Fitting a nanobody to an acidic face of a DUF7674 protein

The site on this DUF7674 domain-containing protein from Promicromonospora citrea posed a mixed chemical problem. Its helices carried many acidic side chains, which are costly to bury without polar partners, while a neighbouring loop offered a tryptophan and prolines. A binder had to accommodate both charged and greasy surface.

Target sequence: MNSAERTVVDLVREIPYFEDVLLAHSFAPDVVLPHVFFSLVLEEVMADFNSSANSFDRAALFAFLERCLAGRQEEVVEVVTTSFIDDLPWPGQEGEEIVDELPPLLAEEYRRSHSTG

Starting nanobody: QVQLQESGGGTVQPGGSLKLSCSAAPEIASRITKVGWFRQAPGQEREFVAGINLRLGITYYADSVKGRFTISRDNAMNAVYLQMNSVKAEDTAVYYCAARAVLYTDGEFERKLYWGQGTQVTVSS

Predicted starting complex, target first:
Amino acid sequence: MNSAERTVVDLVREIPYFEDVLLAHSFAPDVVLPHVFFSLVLEEVMADFNSSANSFDRAALFAFLERCLAGRQEEVVEVVTTSFIDDLPWPGQEGEEIVDELPPLLAEEYRRSHSTG
Amino acid sequence: QVQLQESGGGTVQPGGSLKLSCSAAPEIASRITKVGWFRQAPGQEREFVAGINLRLGITYYADSVKGRFTISRDNAMNAVYLQMNSVKAEDTAVYYCAARAVLYTDGEFERKLYWGQGTQVTVSS
């Protein structure tokens, strides 16, 4: 199991709310798909944010992802940036205010990937 | 070298419809994970219009176009479209396709955001 796959397992252990996300998209019992998983985590985060449901500890999720970037493991950084950060709302998109909640490393990556010019 | 190309721009009457297309050069097409449409009117900053996550098929829209514009993909044609309905004068702009790709080299990755050349949409007065 590579570092990105381990990170999926670690996230679910730390924030059990996301276990259903992992199970719903595991069509084979031994297959962990980190990019699919983190893309779906983003969608759940945005749905929860936009409805004000407060279904899980969003700050704890962002702290987890911040540690992922601080750890600088290439496979983990790739998954977090390409499958979570890059899908955060653009300026003018519904839910863009969530960007104000990002810790420093996540916020820096957001700004790098959401420049229009 | 052109990496993304828009087509389908032109003049349309208020309340009318227009369909824009975005295609990618073969060398990047398999690496694209997300596609978006942006627009820029004279004297304004380029603004987000619509986006699609190709991995999951999930779509996103700016509030100003929700209910009027639809982004979609056609796997057979390997293309992404923006269907513009009920157009308004405020929709007049150059429309740009943008695509996110991930490139891999020797165990490293690079995140790329490619931009097309733009296609003019003019809603006639």
């Amino acid at each position: 199991m590579n570092s990105a796959e381990r990170t999926v397992v670690d996230l679910v252990r730390e924030i059990p709310y996301f276990e259903d996300v992992l199970l719903a998209h595991s069509f084979a019992p031994d297959v962990v798909l980190p990019h699919v998983f983190f893309s779906l985590v983003l969608e759940e985060v945005m749905a929860d944010f936009n409805s004000s449901a407060n279904s899980f500890d969003r700050a704890a999720l962002f702290a987890f992802l911040e540690r992922c970037l601080a750890g600088r493991q290439e496979e983990v950084v790739e998954v977090v940036t390409t499958s979570f950060i890059d899908d955060l709302p653009w300026p003018g998109q519904e839910g863009e205010e969530i960007v104000d909640e990002l810790p420093p490393l996540l916020a820096e990556e957001y700004r790098r990937s959401h420049s229009t010019g | 070298q052109v990496q993304l190309q828009e087509s389908g721009g032109g003049t349309v009457q208020p309340g009318g419809s227009l369909k824009l297309s975005c295609s990618a050069a073969p060398e990047i097409a398999s690496r694209i994970t997300k596609v978006g449409w942006f627009r820029q009117a004279p004297g304004q900053e380029r603004e987000f219009v619509a986006g699609i996550n190709l991995r999951l098929g999930i779509t996103y829209y700016a509030d100003s176009v929700k209910g009027r514009f639809t982004i979609s993909r056609d796997n057979a044609m390997n293309a992404v479209y923006l269907q513009m309905n009920s157009v308004k004068a405020e929709d007049t702009a150059v429309y740009y396709c943008a695509a996110r790709a991930v490139l891999y080299t020797d165990g490293e990755f690079e995140r790329k955001l490619y931009w097309g050349q733009g296609t003019q949409v003019t809603v006639s007065s």

Positions are numbered sequentially along each chain, without an antibody numbering scheme, and every edit was in the nanobody. All structures and effects on binding described here came from computation rather than experiment.

The first step, F to V at position 109 in CDR3, made the nanobody far less likely to bind, by the model. F109 had rested against the target's E74, V77 and E78, with a backbone hydrogen bond to E74. The valine variant could not be placed reliably, perhaps because such a short side chain could not span that stretch of helix.

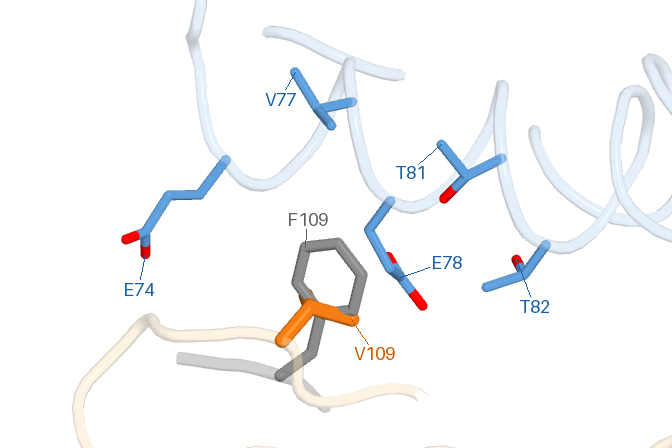
F to V at position 109 near target E74, V77 and E78, with the old side chain gray, the new one orange and target residues blue, as in all close-ups. Throughout, dashed lines are the polar contacts of just the one model drawn; the discussion ignores those that don't recur across predictions.

Changing L to V at position 113, also in CDR3, was expected to hurt badly. The leucine had only grazed the target's W90 and S115, and valine kept no consistent contact. The nanobody's F109 also lost its backbone bond to target E74, hinting at a wider disturbance of the loop.

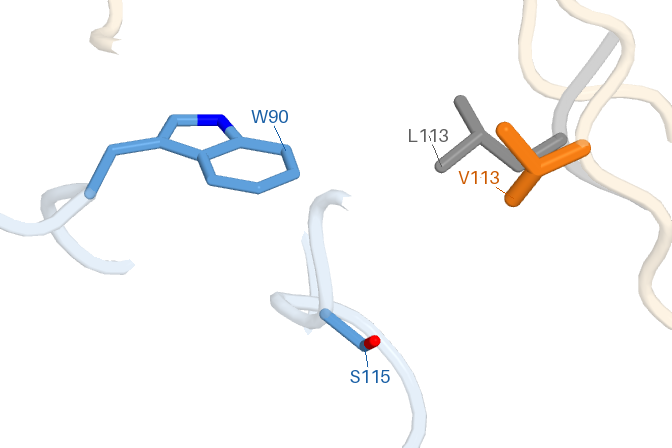
L to V at position 113, with target W90 and S115.

Next came R to S at position 100 in CDR3, which was expected to help and became the best design so far. Serine kept arginine's hydrogen bond to the backbone of target S113 but gave up its packing against D86 and S113. The nanobody's K34 traded its contacts with target T82 and D87 for backbone bonds to D86 and L88 and contact with W90. Removing the long arginine may have let that lysine settle differently.

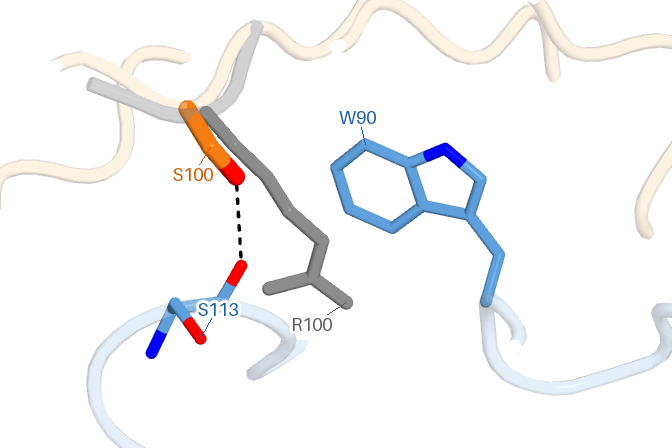
R to S at position 100 beside target W90 and S113, with the old binder laid onto the new pose.

With K to L at position 34 in CDR1, binding became much less likely in the model. The lysine had hydrogen-bonded to the target's H114 and to the backbone of D86 and L88, while lying against W90. Leucine has no amino group to make those bonds, which probably explains why no dependable binding arrangement emerged.

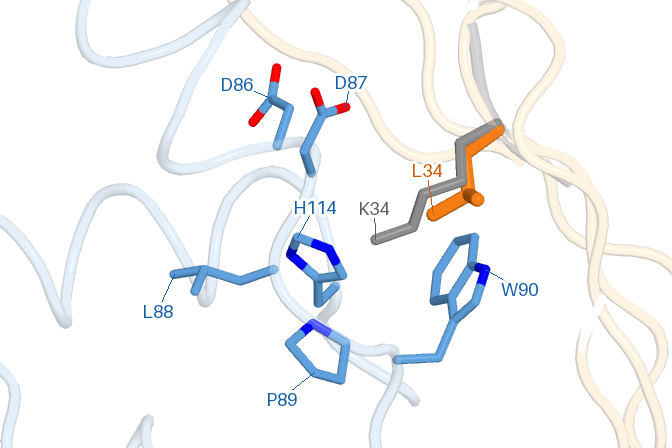
K to L at position 34 near target D86, L88, W90 and H114, with the variant laid onto the earlier design's pose.

Two edits followed together, G to L at position 36 in CDR1 and G to P at position 107 in CDR3, and were expected to hurt severely. Leucine pressed against target W90, which glycine had only brushed, while proline lost a faint contact with target E74. The nanobody shifted, and its K34 left the target's L88, W90 and H114, forming a salt bridge with D87. Either added bulk or a stiffer loop could have been responsible.

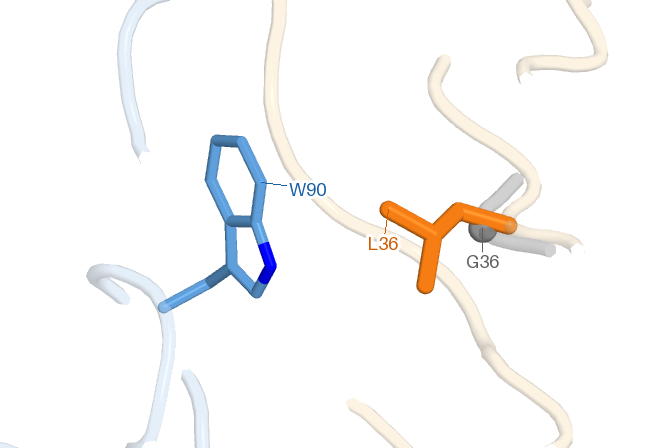
G to L at position 36 beside target W90, with the old binder laid onto the new pose.

Swapping Y to W at position 104 in CDR3 left the design far less likely to bind, by the model. Tyrosine had both leaned on and hydrogen-bonded to target E78. Tryptophan is also aromatic, but it is larger and holds its hydrogen bond donor elsewhere, a possible reason why its complex remained uncertain.

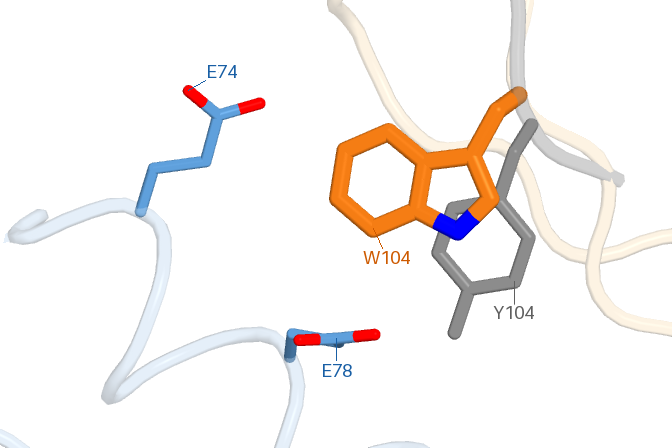
Y to W at position 104, with target E74 and E78.

The next step combined R to S at position 55 with Y to K at position 60, both in CDR2, and was expected to hurt greatly. R55 had formed a salt bridge with target D87 and hydrogen bonds to S39 and the T82 backbone, and serine kept none of them. Lysine exchanged tyrosine's contact with target Q93 for a salt bridge to E43, while the nanobody's K34 lost its hold on the target's W90 and the backbone of D86 and L88. The new charge pair did not rescue the combination.

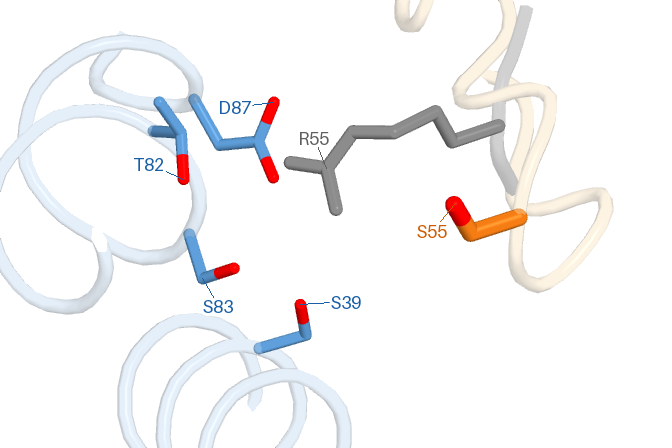
R to S at position 55, with target S39, T82, S83 and D87.

Pairing G to A at position 36 with F to I at position 109 made binding less likely, by the model. Alanine gained contact with target W90, but isoleucine reached only E78, where phenylalanine had also covered E74, V77 and T82. The nanobody's R55 lost its bond to the target's T82 backbone too. Reduced helix coverage was a plausible cause, though the edits were not separated.

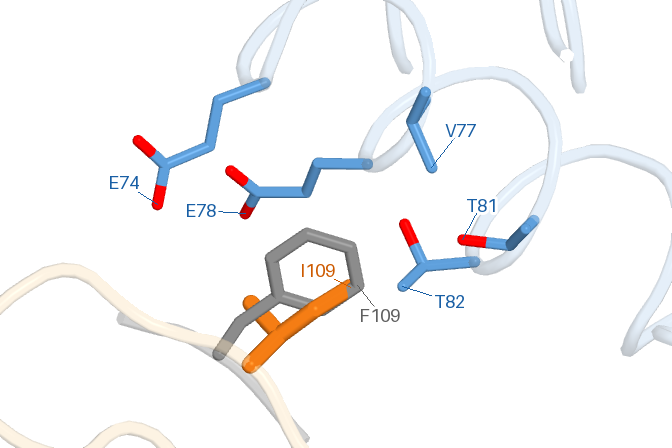
F to I at position 109, with target E74, V77, E78 and T82.

V to H at position 35 in CDR1, together with Y to N at position 104, was expected to hurt. Valine had scarcely met target W90, and histidine found no lasting partner. Asparagine can donate hydrogen bonds but did not engage target E78, presumably being too short. Elsewhere in CDR3, S100 lost its bond to the target's S113 backbone, so the damage may have extended beyond either edited residue.

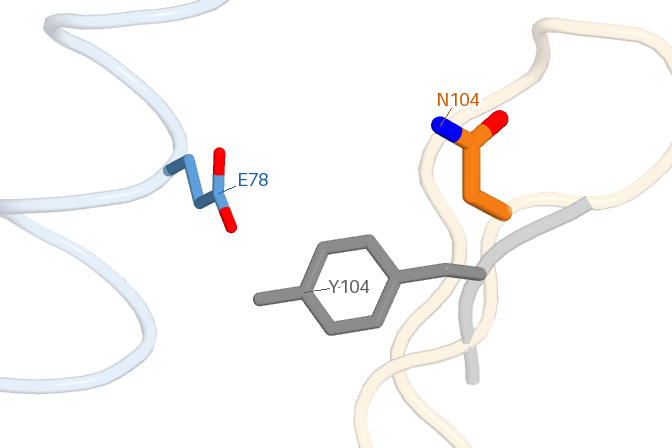
Y to N at position 104, with target E78.

After an edit of L to F at position 113, the model rated binding far less likely. In the best design so far, this leucine nestled against the target's W90, S113, H114 and S115. Phenylalanine lay against target R112 and S113 instead, the nanobody moved, and its K34 lost L88, W90 and H114. Given the earlier valine result, the position seemed to need leucine's particular shape.

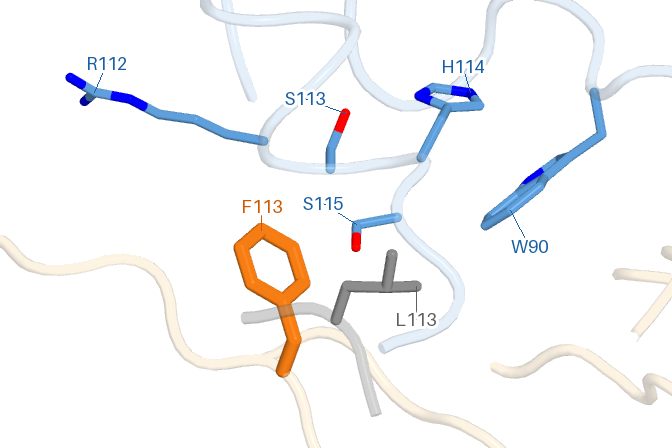
L to F at position 113, with target W90, R112, S113, H114 and S115.

Combining Y to G at position 60 with Y to L at position 104 was expected to hurt heavily. This removed the ring that met target Q93 and the tyrosine that bonded to target E78. The model found no convincing placement, and the blame could not be divided between the edits.

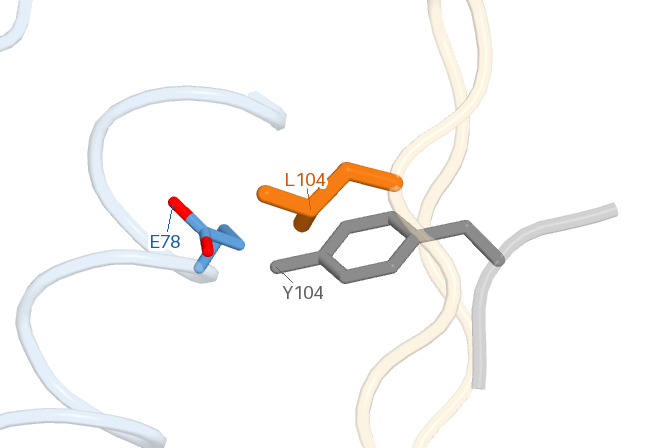
Y to L at position 104, with target E78.

I to T at position 58 in CDR2, made with E to S at position 108 in CDR3, gave a design more likely to bind, by the model, and both edits were carried forward. Threonine dropped isoleucine's marginal contact with target E43. Serine hydrogen-bonded to target E74, which glutamate had hardly reached. Replacing a negative charge near an acid with a hydroxyl made chemical sense, but neither edit was tested alone.

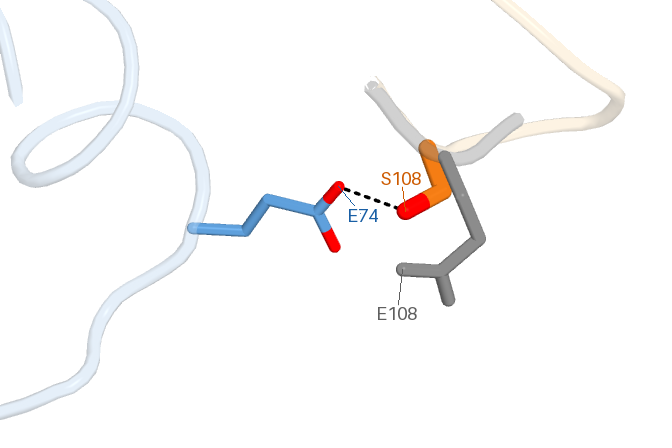
E to S at position 108, with target E74.

Changing R to L at position 111 in CDR3 was expected to do major harm. Arginine had lain along the target's T81, T82 and D86, formed salt bridges with D86 and E109, and hydrogen-bonded to S113 and the E109 backbone. Leucine touched target T81, D86 and S113 but made no polar bonds. The nanobody's T33 and S100 gained hydrogen bonds to target D86, apparently a poor substitute for a positive charge between the acids.

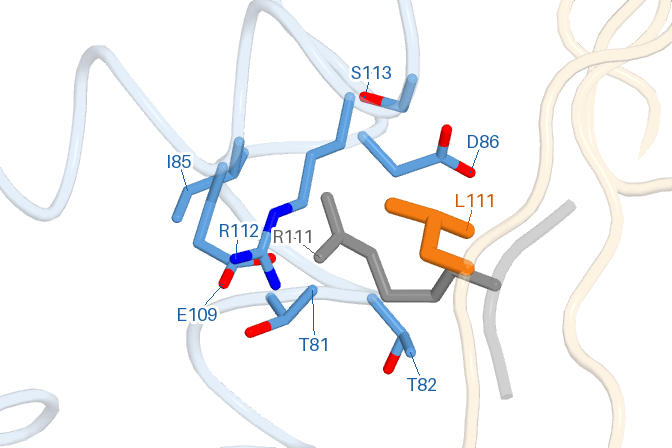
R to L at position 111, with target T81, T82, D86, E109 and S113.

S to I at position 100 raised the modelled likelihood of binding and became the best design so far. Isoleucine gave up the hydrogen bond to the target's S113 backbone and fitted against D86, W90, S113 and H114. Farther away, the nanobody's L56 gained contact with target S39, and its W115 lost a bond to the target's S115 backbone. A compact hydrophobic group seemingly filled space that serine had left open.

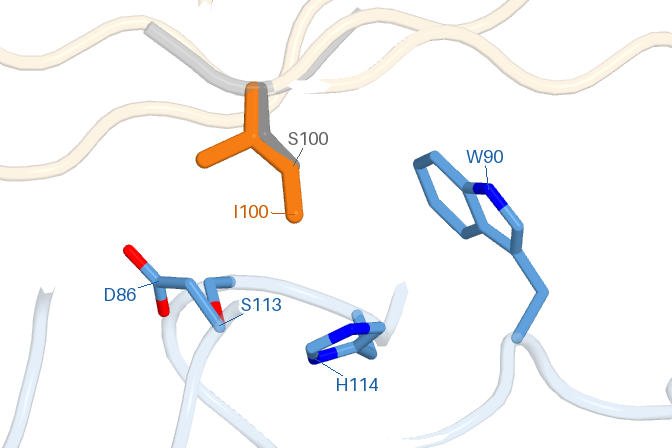
S to I at position 100, with target D86, W90, S113 and H114.

Going from I to Y at position 100 was expected to hurt a great deal. Tyrosine added a hydrogen bond to target D86 but no longer touched W90 or H114. The nanobody's R111 and L113 also lost contacts with target S113. Like the original arginine, tyrosine may have been too long to sit comfortably among these neighbours.

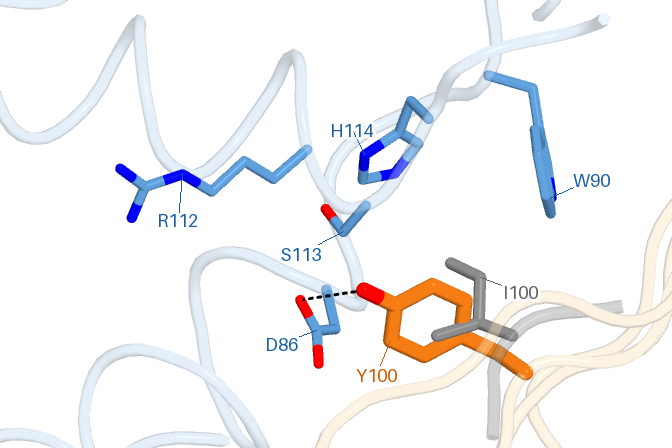
I to Y at position 100, with target D86, W90, S113 and H114.

A to F at position 99 in CDR3, alongside F to L at position 109, was less likely to bind, by the model. The new phenylalanine lost alanine's slight touch on target W90. Leucine retained target E78 and T82 but not E74 or V77, and the nanobody's S108 lost its bond to E74. This fitted a preference for a ring at 109, although the edit at 99 may have contributed.

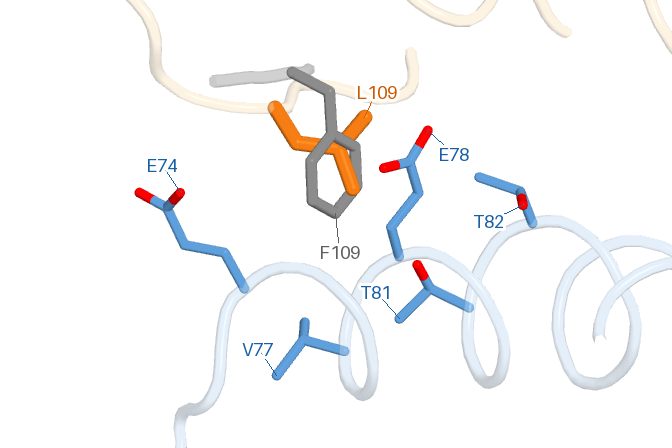
F to L at position 109, with target E74, V77, E78 and T82.

The overall best design carried I to T at position 58, R to I at position 100 and E to S at position 108. The model placed it confidently and rated it far more likely to bind than the starting nanobody.

Final nanobody: QVQLQESGGGTVQPGGSLKLSCSAAPEIASRITKVGWFRQAPGQEREFVAGINLRLGTTYYADSVKGRFTISRDNAMNAVYLQMNSVKAEDTAVYYCAAIAVLYTDGSFERKLYWGQGTQVTVSS

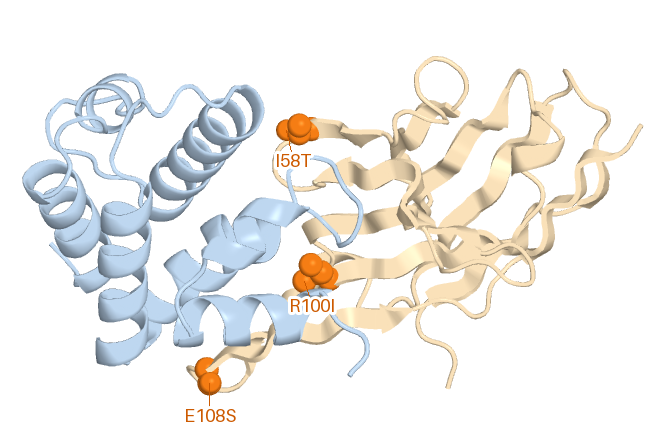
The final complex, with the target pale blue, the binder pale orange and side chains that differ from the start as orange spheres.

For this target, the predictions favored long, positively charged binder residues at particular polar spots: K34 reaching the target's H114 and the backbone of D86 and L88, and R111 between its D86 and E109. The binder's R55, beside target D87, probably belonged with them, though it was only changed in a pair. Along the helix from target E74 to T82, they favored the binder's broad F109 ring, Y104 donating to E78 and, less certainly, a small hydroxyl at 108 for E74.

Around the target's W90 and H114, the predictions favored closely fitted aliphatic side chains, I100 and L113, with the binder's framework F38 and F48 also covering W90. They argued against aromatic bulk at 100 or 113, shrinking 109 or 113, replacing Y104, and making K34 or R111 hydrophobic. An added hydrogen bond or salt bridge did not make up for disturbing that modelled fit.